# Reshaping a minibinder against a type-4 uracil-DNA glycosylase

The target was a type-4 uracil-DNA glycosylase from an Elusimicrobiota bacterium, or possibly one domain of it: MKYCDITSNLIRNFLEWERETVYPELVLPGFSDLEKLSRQVEKCRKCPLGETRIRAVFGQGNPAARIMFVGEGPGYQEDHQGLPFVGRAGQLLDNLLKEVGLKRSDVYITNVVKCHPMVDPANPEKRGNDRPPHPEEVQACWPYLQQQISVIKPKVICALGAVAGQTLTGLAIPLGQMRRQLYDFSGIPLLVTYHPAAILRNDNLLPLCLQDFRRLLQIVK

The starting design was an 84-residue minibinder: MSPAQRVFKIIIQKLKEFLDRLLRYSPDSADEIEELKEMLDEVEDEVSGDPTEEELEELMERLYAIQARIKRLNKRIIERLRSQ

Predicted complex (target, then binder):
């Protein structure tokens, strides 16, 4: 087969494959809106984090999920892979989900900020370089989280840690106090619990976080 | 680099981007997605060599087999998401 024949066959086959494969995907609820939003996040430079991250981390999971988890922001592993909660804290999150009979594919997982906050952004390959997002970074990124919630319409939101809890509740109170109440976000029940990174530092928090995860299941029943 | 080699690389990149999108919606498919990406990398490496016309035809058929697997994976993922 001549090079021009191979080229034509490749192009024709790929266009047919794309039509047959991509079209069924587009009929999922909220898929088109989430994809449009993810492309905006991938190009976003609205705060300094967009200038220093390796990859934006939009979110992962079922676009029609009943439970939505919201963490603080990407760390080193998330920045390199472009996926939320894939480092040590993410592995612990997977274990917590498993203990209550859930998989990542059953839920939607995202963060308050979509870009990696670094102590030393000039050295993105440096380990131990994670920091909490600053309030102005949270504020700049906030509209993306609002739109994700609006598109997915979960039955319950679970905020993981104080940054996510304070952002979604609007309250500046201790996490231990926040986790004992059920809040409301635009008509959606909101539960606040420990971030998995906190459990890595203090495993006494593990049973409390599992208890909170079981409460999520009761809410979505 | 020949036009066929350039088109191979463009298609492979688009397929990898589609697999990354599938991983965002179906994290439980991560092992199969990684295997498919490795198969695409193997094709890309051989395309980047100095392949004969006959070798390019074989690479084209391997690419089509990978595309068929991606299509089947996508169908399974969509079915699972719709059933939830």

The site followed a helical stretch of the target near its N terminus, where Leu10, Phe14 and Trp17 offered a hydrophobic surface to binder helices 1 and 3. Farther along, the end of helix 1 and the following loop met a more polar patch around the target's Glu35, Gln60 and Ser105. All structures and binding outcomes here were predicted by computer, and none was measured.

## 1. p.Phe18Trp + p.Tyr25Gln + p.Asp28Gln + p.Glu57Trp

As far as predicted binding went, these swaps were strongly detrimental, and the starting design remained the running best. The binder shifted on the target. Gln25 lost the tyrosine's contacts with target Phe31, Glu35 and Pro63, and Gln28 let go of target Ser105. Trp18 stayed against target Trp17, while Trp57 moved from target Met1 toward Cys4 and Asp5. No single swap could be blamed.

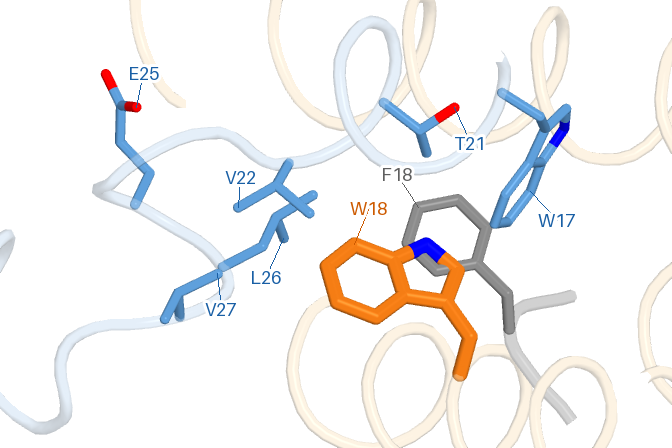
Close-up of p.Phe18Trp by target Trp17, Thr21, Val22 and Glu25, with the old side chain gray, the new one orange and target residues blue. In every panel, a dashed line is a polar contact in that particular model; the discussion ignores those that don't recur across predictions.

## 2. p.Phe18Glu + p.Met60Trp + p.Ile70Arg + p.Lys71Arg

Introducing this set brought a steep decline in predicted binding. No reliable placement emerged, so the new contacts were unknown. Binder Phe18 and Ile70 had both leaned on target Trp17, and putting charges against that ring was plausibly costly. The bulk added at binder position 60, near target Leu10, or the change to the lysine that paired with target Glu20, could also have contributed.

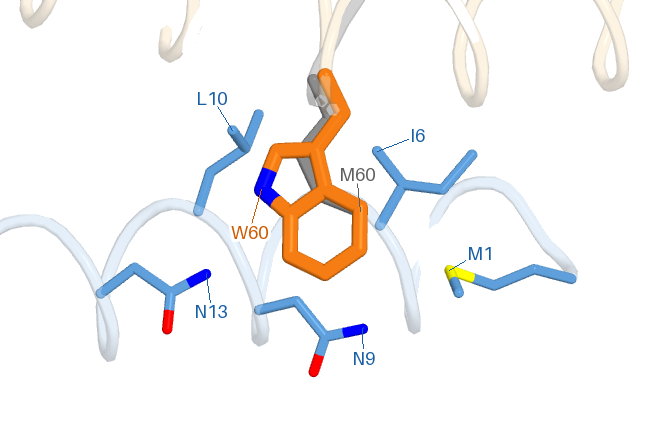
Close-up of p.Met60Trp with target Met1, Ile6, Asn9, Leu10 and Asn13.

## 3. p.Glu57Ala + p.Leu63Phe

With this pair in place, the target was predicted to be engaged about as well as by the running best, which was retained. Alanine gave up the glutamate's hydrogen bond to the backbone of target Met1 and its contact with Ile6. Binder Phe63, like the leucine, only grazed target Leu10. The contacts made by Glu57 therefore looked dispensable.

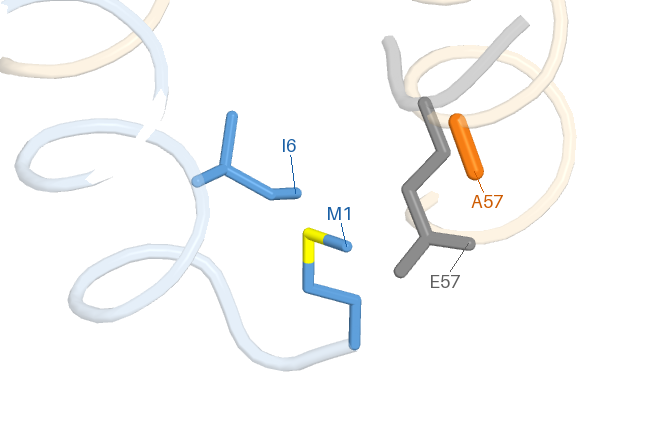
Close-up of p.Glu57Ala with target Met1 and Ile6.

## 4. p.Ile11Thr + p.Leu22Phe

If the binder took on these swaps, its engagement was expected to be impaired. Binder Ile11 had spanned target Leu10 and Phe14, whereas the smaller, more polar threonine reached only Phe14. Binder Phe22 found target Pro24, but Tyr25 came away from target Phe31. Either the thinner hydrophobic cover or that rearrangement could have been responsible.

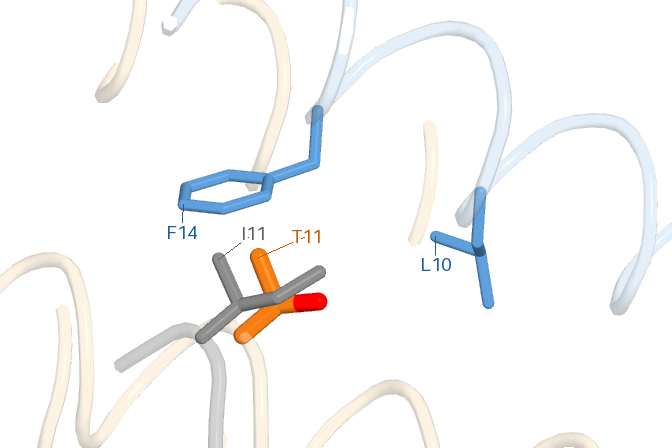
Close-up of p.Ile11Thr with target Leu10 and Phe14.

## 5. p.Asp28Tyr + p.Leu81Ser

For this binder, the pair greatly hindered predicted binding, and its position on the target became uncertain. Binder Asp28 had hydrogen-bonded to target Ser105 beside Lys103, a setting suited to a small acid. Binder Leu81 had rested against target Asn62 and Pro63, which a serine would struggle to cover. The two effects could not be separated.

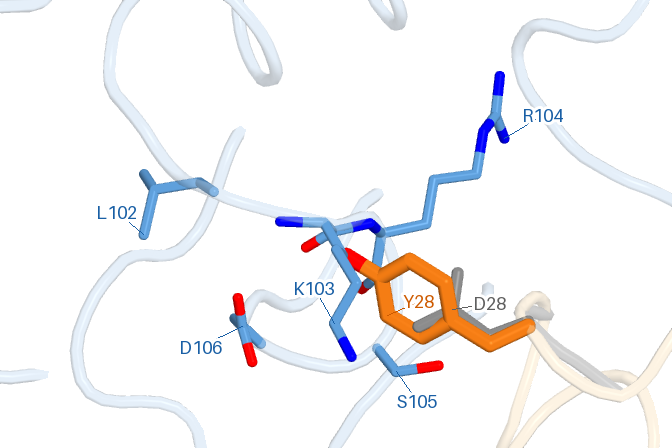
Close-up of p.Asp28Tyr, laid onto the earlier design's pose, with target Lys103, Arg104, Ser105 and Asp106.

## 6. p.Pro3Ala + p.Leu23Ala + p.Ala65Glu + p.Arg82Ala

This set was annotated as affinity-enhancing in the prediction, and it became the running best. Binder Ala23 kept the backbone hydrogen bond to target Gln60, which needed no particular side chain, while contact with target Leu83 dropped away. Ala82 only brushed target Leu28, Ala3 stayed marginal, and Glu65 had no lasting partner. These mostly reduced contacts did not explain the gain.

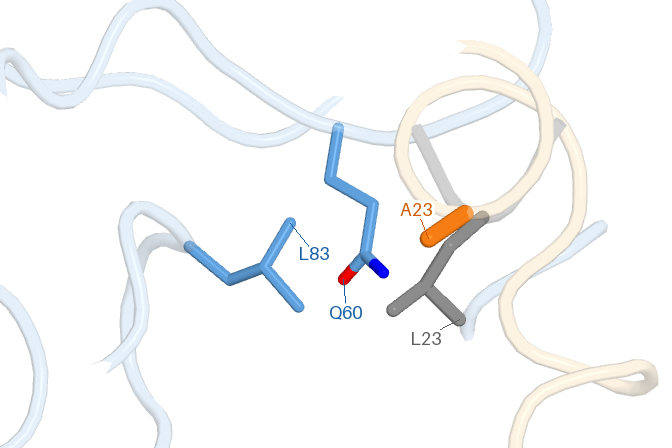
Close-up of p.Leu23Ala with target Gln60 and Leu83.

## 7. p.Ile11Val + p.Leu15Phe + p.Tyr25Met + p.Asp28Ala

Where predicted binding was concerned, this combination was severely detrimental, leaving no trustworthy pose. It altered binder Ile11 and Leu15, which flanked target Phe14. It also removed the Tyr25 hydroxyl that could bond to target Glu35, and the Asp28 carboxylate that by then paired with target Lys103 and bonded to Ser105. Both parts of the site were disturbed together.

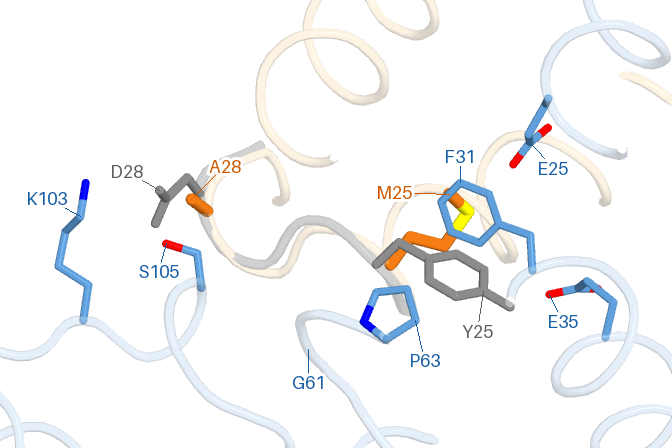
Close-up of p.Tyr25Met + p.Asp28Ala, laid onto the earlier design's pose, with target Phe31, Glu35, Pro63, Lys103 and Ser105.

## 8. p.Leu22Gln + p.Pro51Leu

Introducing these swaps improved predicted binding, and both were carried forward. Binder Pro51 had scarcely reached target Tyr3, but Leu51 made a backbone hydrogen bond to it, perhaps because leaving proline freed the loop. Gln22 replaced a marginal leucine and made no persistent contact. Along helix 3, Tyr64 gained a hydrogen bond to target Asn9, and Asn74 to target Glu25. The credit belonged to the pair.

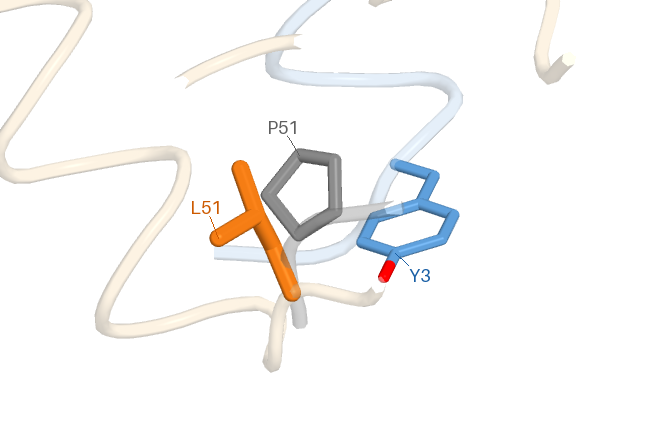
Close-up of p.Pro51Leu with target Tyr3.

## 9. p.Ile70Val

With this swap in place, the target was engaged better in the prediction than by the running best, so Val70 was kept. The valine still lay against target Trp17, and neighbouring binder Lys71 now reached the ring too. Removing a methylene may have let helix 3 settle more comfortably there. The gain came despite Phe18 losing target Val22 and Glu25, and Arg21 losing a salt bridge to target Glu35.

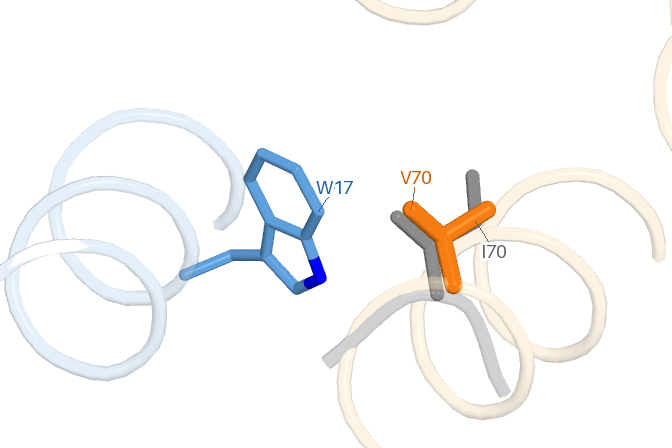
Close-up of p.Ile70Val with target Trp17.

## 10. p.Leu15Ile

If the binder took on this swap, its engagement was expected to be badly impaired. Leucine had bridged target Phe14 and Trp17, but isoleucine touched only Trp17, and binder Lys71 slipped off that ring. Since the two side chains are isomers, shape was the likely issue: branching next to the backbone apparently could not fill the same space.

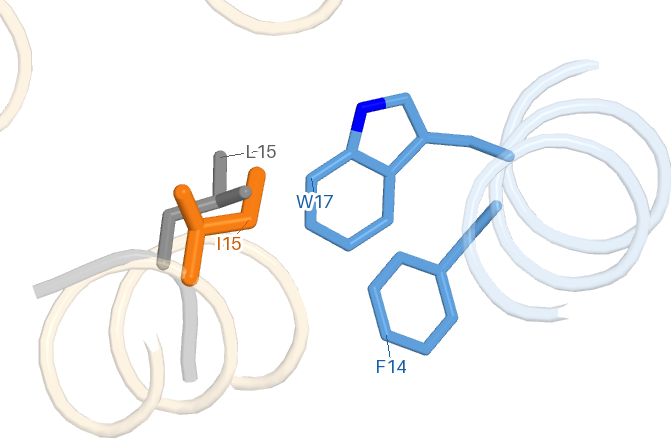
Close-up of p.Leu15Ile with target Phe14 and Trp17.

## 11. p.Arg24Thr

For this binder, the swap sharply hindered predicted binding, and no dependable arrangement was found. Binder Arg24 had formed salt bridges with target Glu35 and Glu42 while its backbone bonded to that of target Gly61. Threonine had neither the charge nor the reach for those acids, which suggested that the arginine anchored this part of the interface.

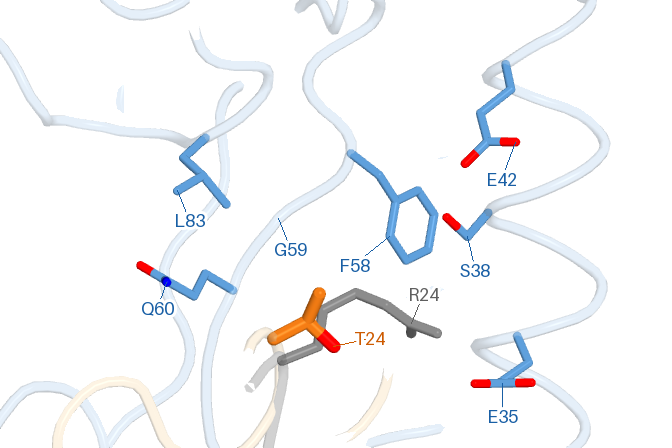
Close-up of p.Arg24Thr with target Glu35, Ser38, Glu42 and Gln60.

## 12. p.Tyr64Phe + p.Gln67Met + p.Arg80Lys + p.Gln84Asn

The predicted annotation for this set was affinity-reducing. Binder Phe64 sat against target Leu10 and Asn13 but lacked the hydroxyl for bonding to Asn9. Met67 gained target Phe14 and lost the hydrogen bond to Asn13. The shorter Asn84 no longer bonded to target Asn62, and Lys80 remained peripheral. Added hydrophobic contact apparently did not repay the lost polar ones.

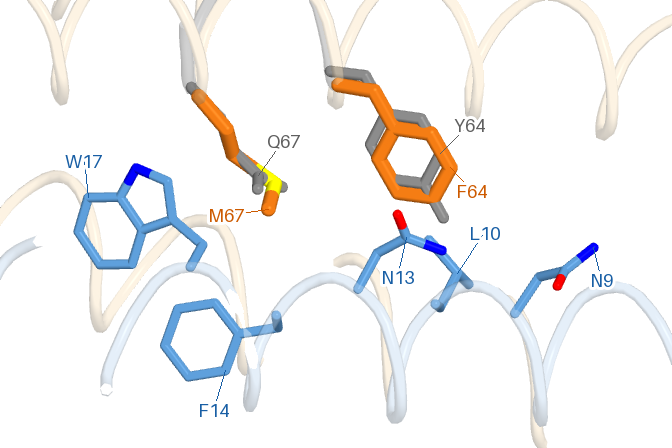
Close-up of p.Tyr64Phe + p.Gln67Met with target Asn9, Leu10, Asn13, Phe14 and Trp17.

## 13. p.Lys14Pro

As far as modelled binding went, this swap was highly detrimental. Binder Pro14 still touched target Phe14, as the lysine had. Proline, however, lacks the amide hydrogen a helix needs, and it probably distorted helix 1. In keeping with that, Arg21 and Tyr25 farther along the helix lost close contact with target Glu35.

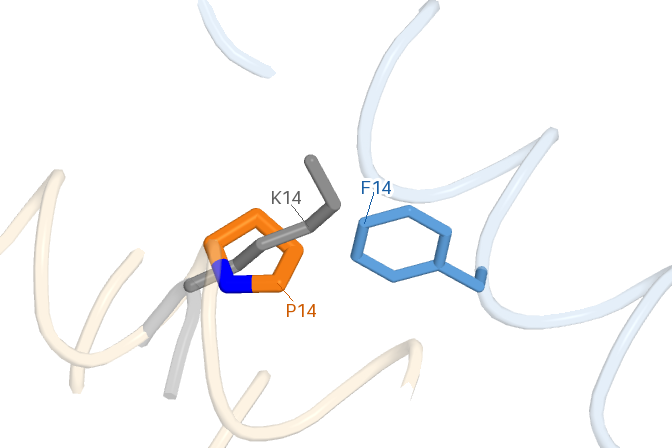
Close-up of p.Lys14Pro with target Phe14.

## 14. p.Phe8Tyr + p.Leu15Met + p.Gln67Met + p.Asn74Asp

Introducing this combination produced a large decline in predicted binding. Binder Tyr8 stayed on target Leu10, but Met15 lost target Phe14, just as isoleucine had. Met67 again exchanged the bond to target Asn13 for contact with Phe14. Asp74 gave up hydrogen bonds to target Glu25 and the Thr21 backbone, plausibly because a carboxylate cannot donate as an amide does and would repel the glutamate.

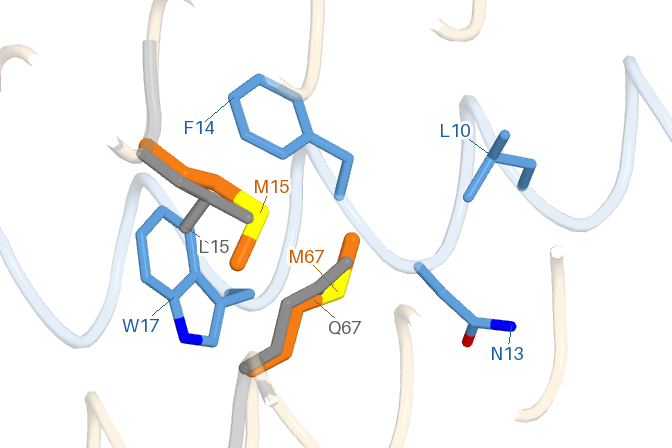
Close-up of p.Leu15Met + p.Gln67Met with target Leu10, Asn13, Phe14 and Trp17.

## 15. p.Glu53Gln + p.Gln67Met

With this pair in place, the target was predicted to be engaged worse than by the running best. Binder Gln53 kept the hydrogen bond to the backbone of target Tyr3 but no longer nestled against Met1, Lys2 and Tyr3. Binder Leu51 and Leu56 also released that tyrosine. Met67 once more lost target Asn13, although it was never tested alone.

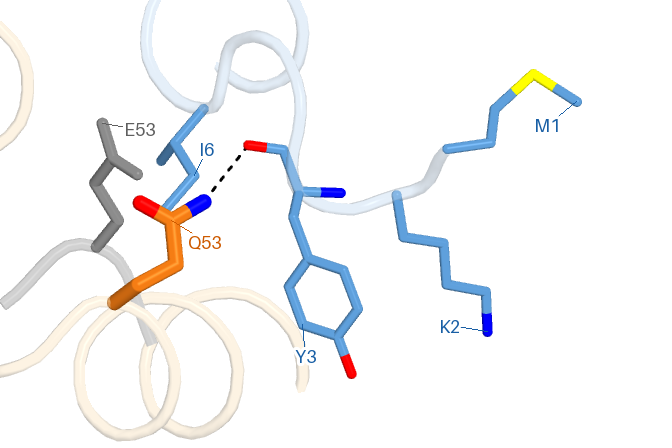
Close-up of p.Glu53Gln with target Met1, Lys2, Tyr3 and Ile6.

## 16. p.Tyr25Arg + p.Lys37Arg

If the binder took on both arginines, its engagement was expected to be severely impaired, and the complex could not be placed with confidence. Binder Tyr25 had laid its ring against target Phe31 and Pro63 while bonding to Glu35. Arginine might suit the acid but would imitate the ring poorly. Binder position 37 stayed positive, where the lysine had been near target Arg55. Either swap could have been at fault.

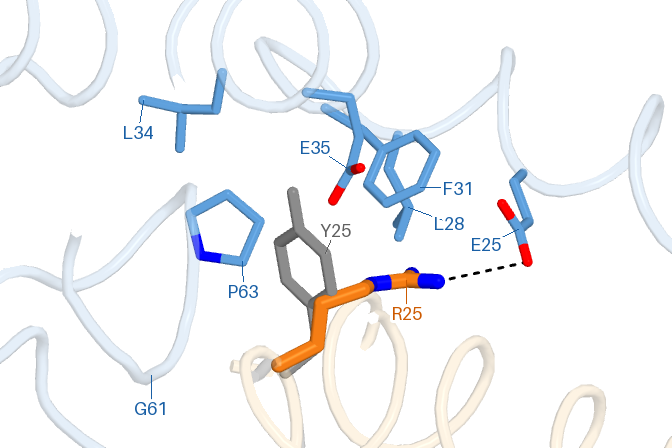
Close-up of p.Tyr25Arg with target Phe31, Leu34, Glu35 and Pro63.

## 17. p.Lys37Gln

For this binder, the swap strongly hindered predicted binding. Glutamine removed the like-charge approach to target Arg55, which might have seemed useful, and made no regular contact itself. Elsewhere, binder Arg21 lost target Phe31 and Tyr25 loosened from target Glu35. The local contacts did not account for so large an effect.

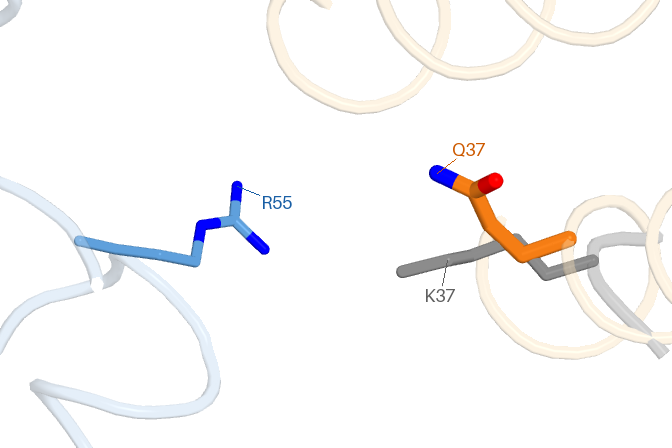
Close-up of p.Lys37Gln with target Arg55.

## 18. p.Met60Gln

This swap was annotated as roughly affinity-neutral in the prediction and was not adopted. Binder Met60 had lain against target Met1, Asn9 and Leu10, whereas glutamine only skimmed Ile6, Asn9 and Leu10. Binder Tyr64 also lost a hydrogen bond to target Asn9. Close hydrophobic packing at position 60 seemed optional.

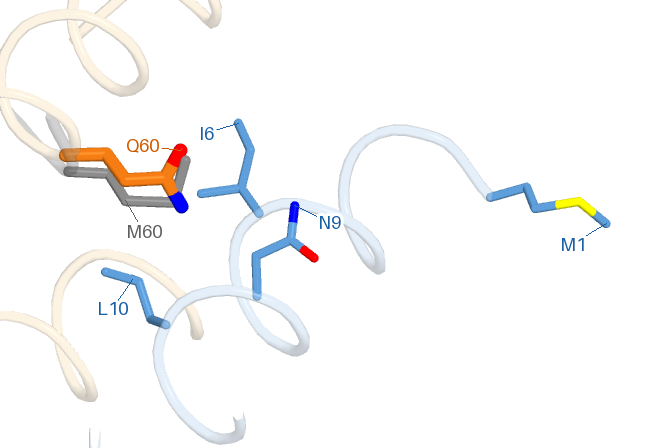
Close-up of p.Met60Gln with target Met1, Ile6, Asn9 and Leu10.

## The best design

The overall best came from step 9 and was predicted to bind far better than the start, with a confidently modelled interface. It carried p.Pro3Ala + p.Leu22Gln + p.Leu23Ala + p.Pro51Leu + p.Ala65Glu + p.Ile70Val + p.Arg82Ala.

Its sequence was: MSAAQRVFKIIIQKLKEFLDRQARYSPDSADEIEELKEMLDEVEDEVSGDLTEEELEELMERLYEIQARVKRLNKRIIERLASQ

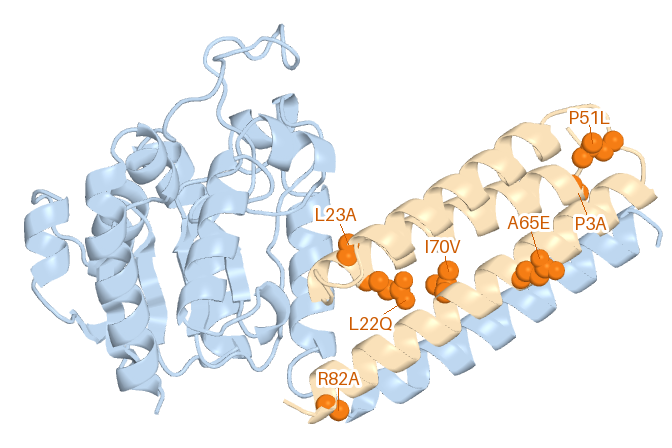
The final complex, with the target pale blue, the binder pale orange and side chains that differ from the start as orange spheres.

## What this target wants

On the target's Leu10, Phe14 and Trp17, the predictions favored closely fitted hydrophobic side chains. Single swaps supported leucine over isoleucine at binder position 15, and valine over isoleucine at 70. Binder Ile11 and Phe18 also covered this surface, though they were only changed in combinations.

At the polar patch, the predictions favored a long, positive side chain at binder position 24, with arginine reaching target Glu35 and Glu42. Grouped swaps also pointed toward keeping binder Tyr25 against target Phe31, Glu35 and Pro63, and Asp28 beside target Ser105. With the same caution, they favored hydrogen bonding from binder Tyr64, Gln67 and Asn74 to target Asn9, Asn13 and Thr21, with Glu53 and Leu51 by target Tyr3.

Binder positions 57, 60 and 63 tolerated the particular changes in steps 3 and 18, and alanine served at 23 and 82. The predictions argued against proline in the middle of helix 1, charges in place of the hydrophobic residues on target Trp17, and trading the hydrogen bonds of helix 3 for hydrophobic contact. They also favored keeping binder Lys37, despite its apparently awkward position near target Arg55.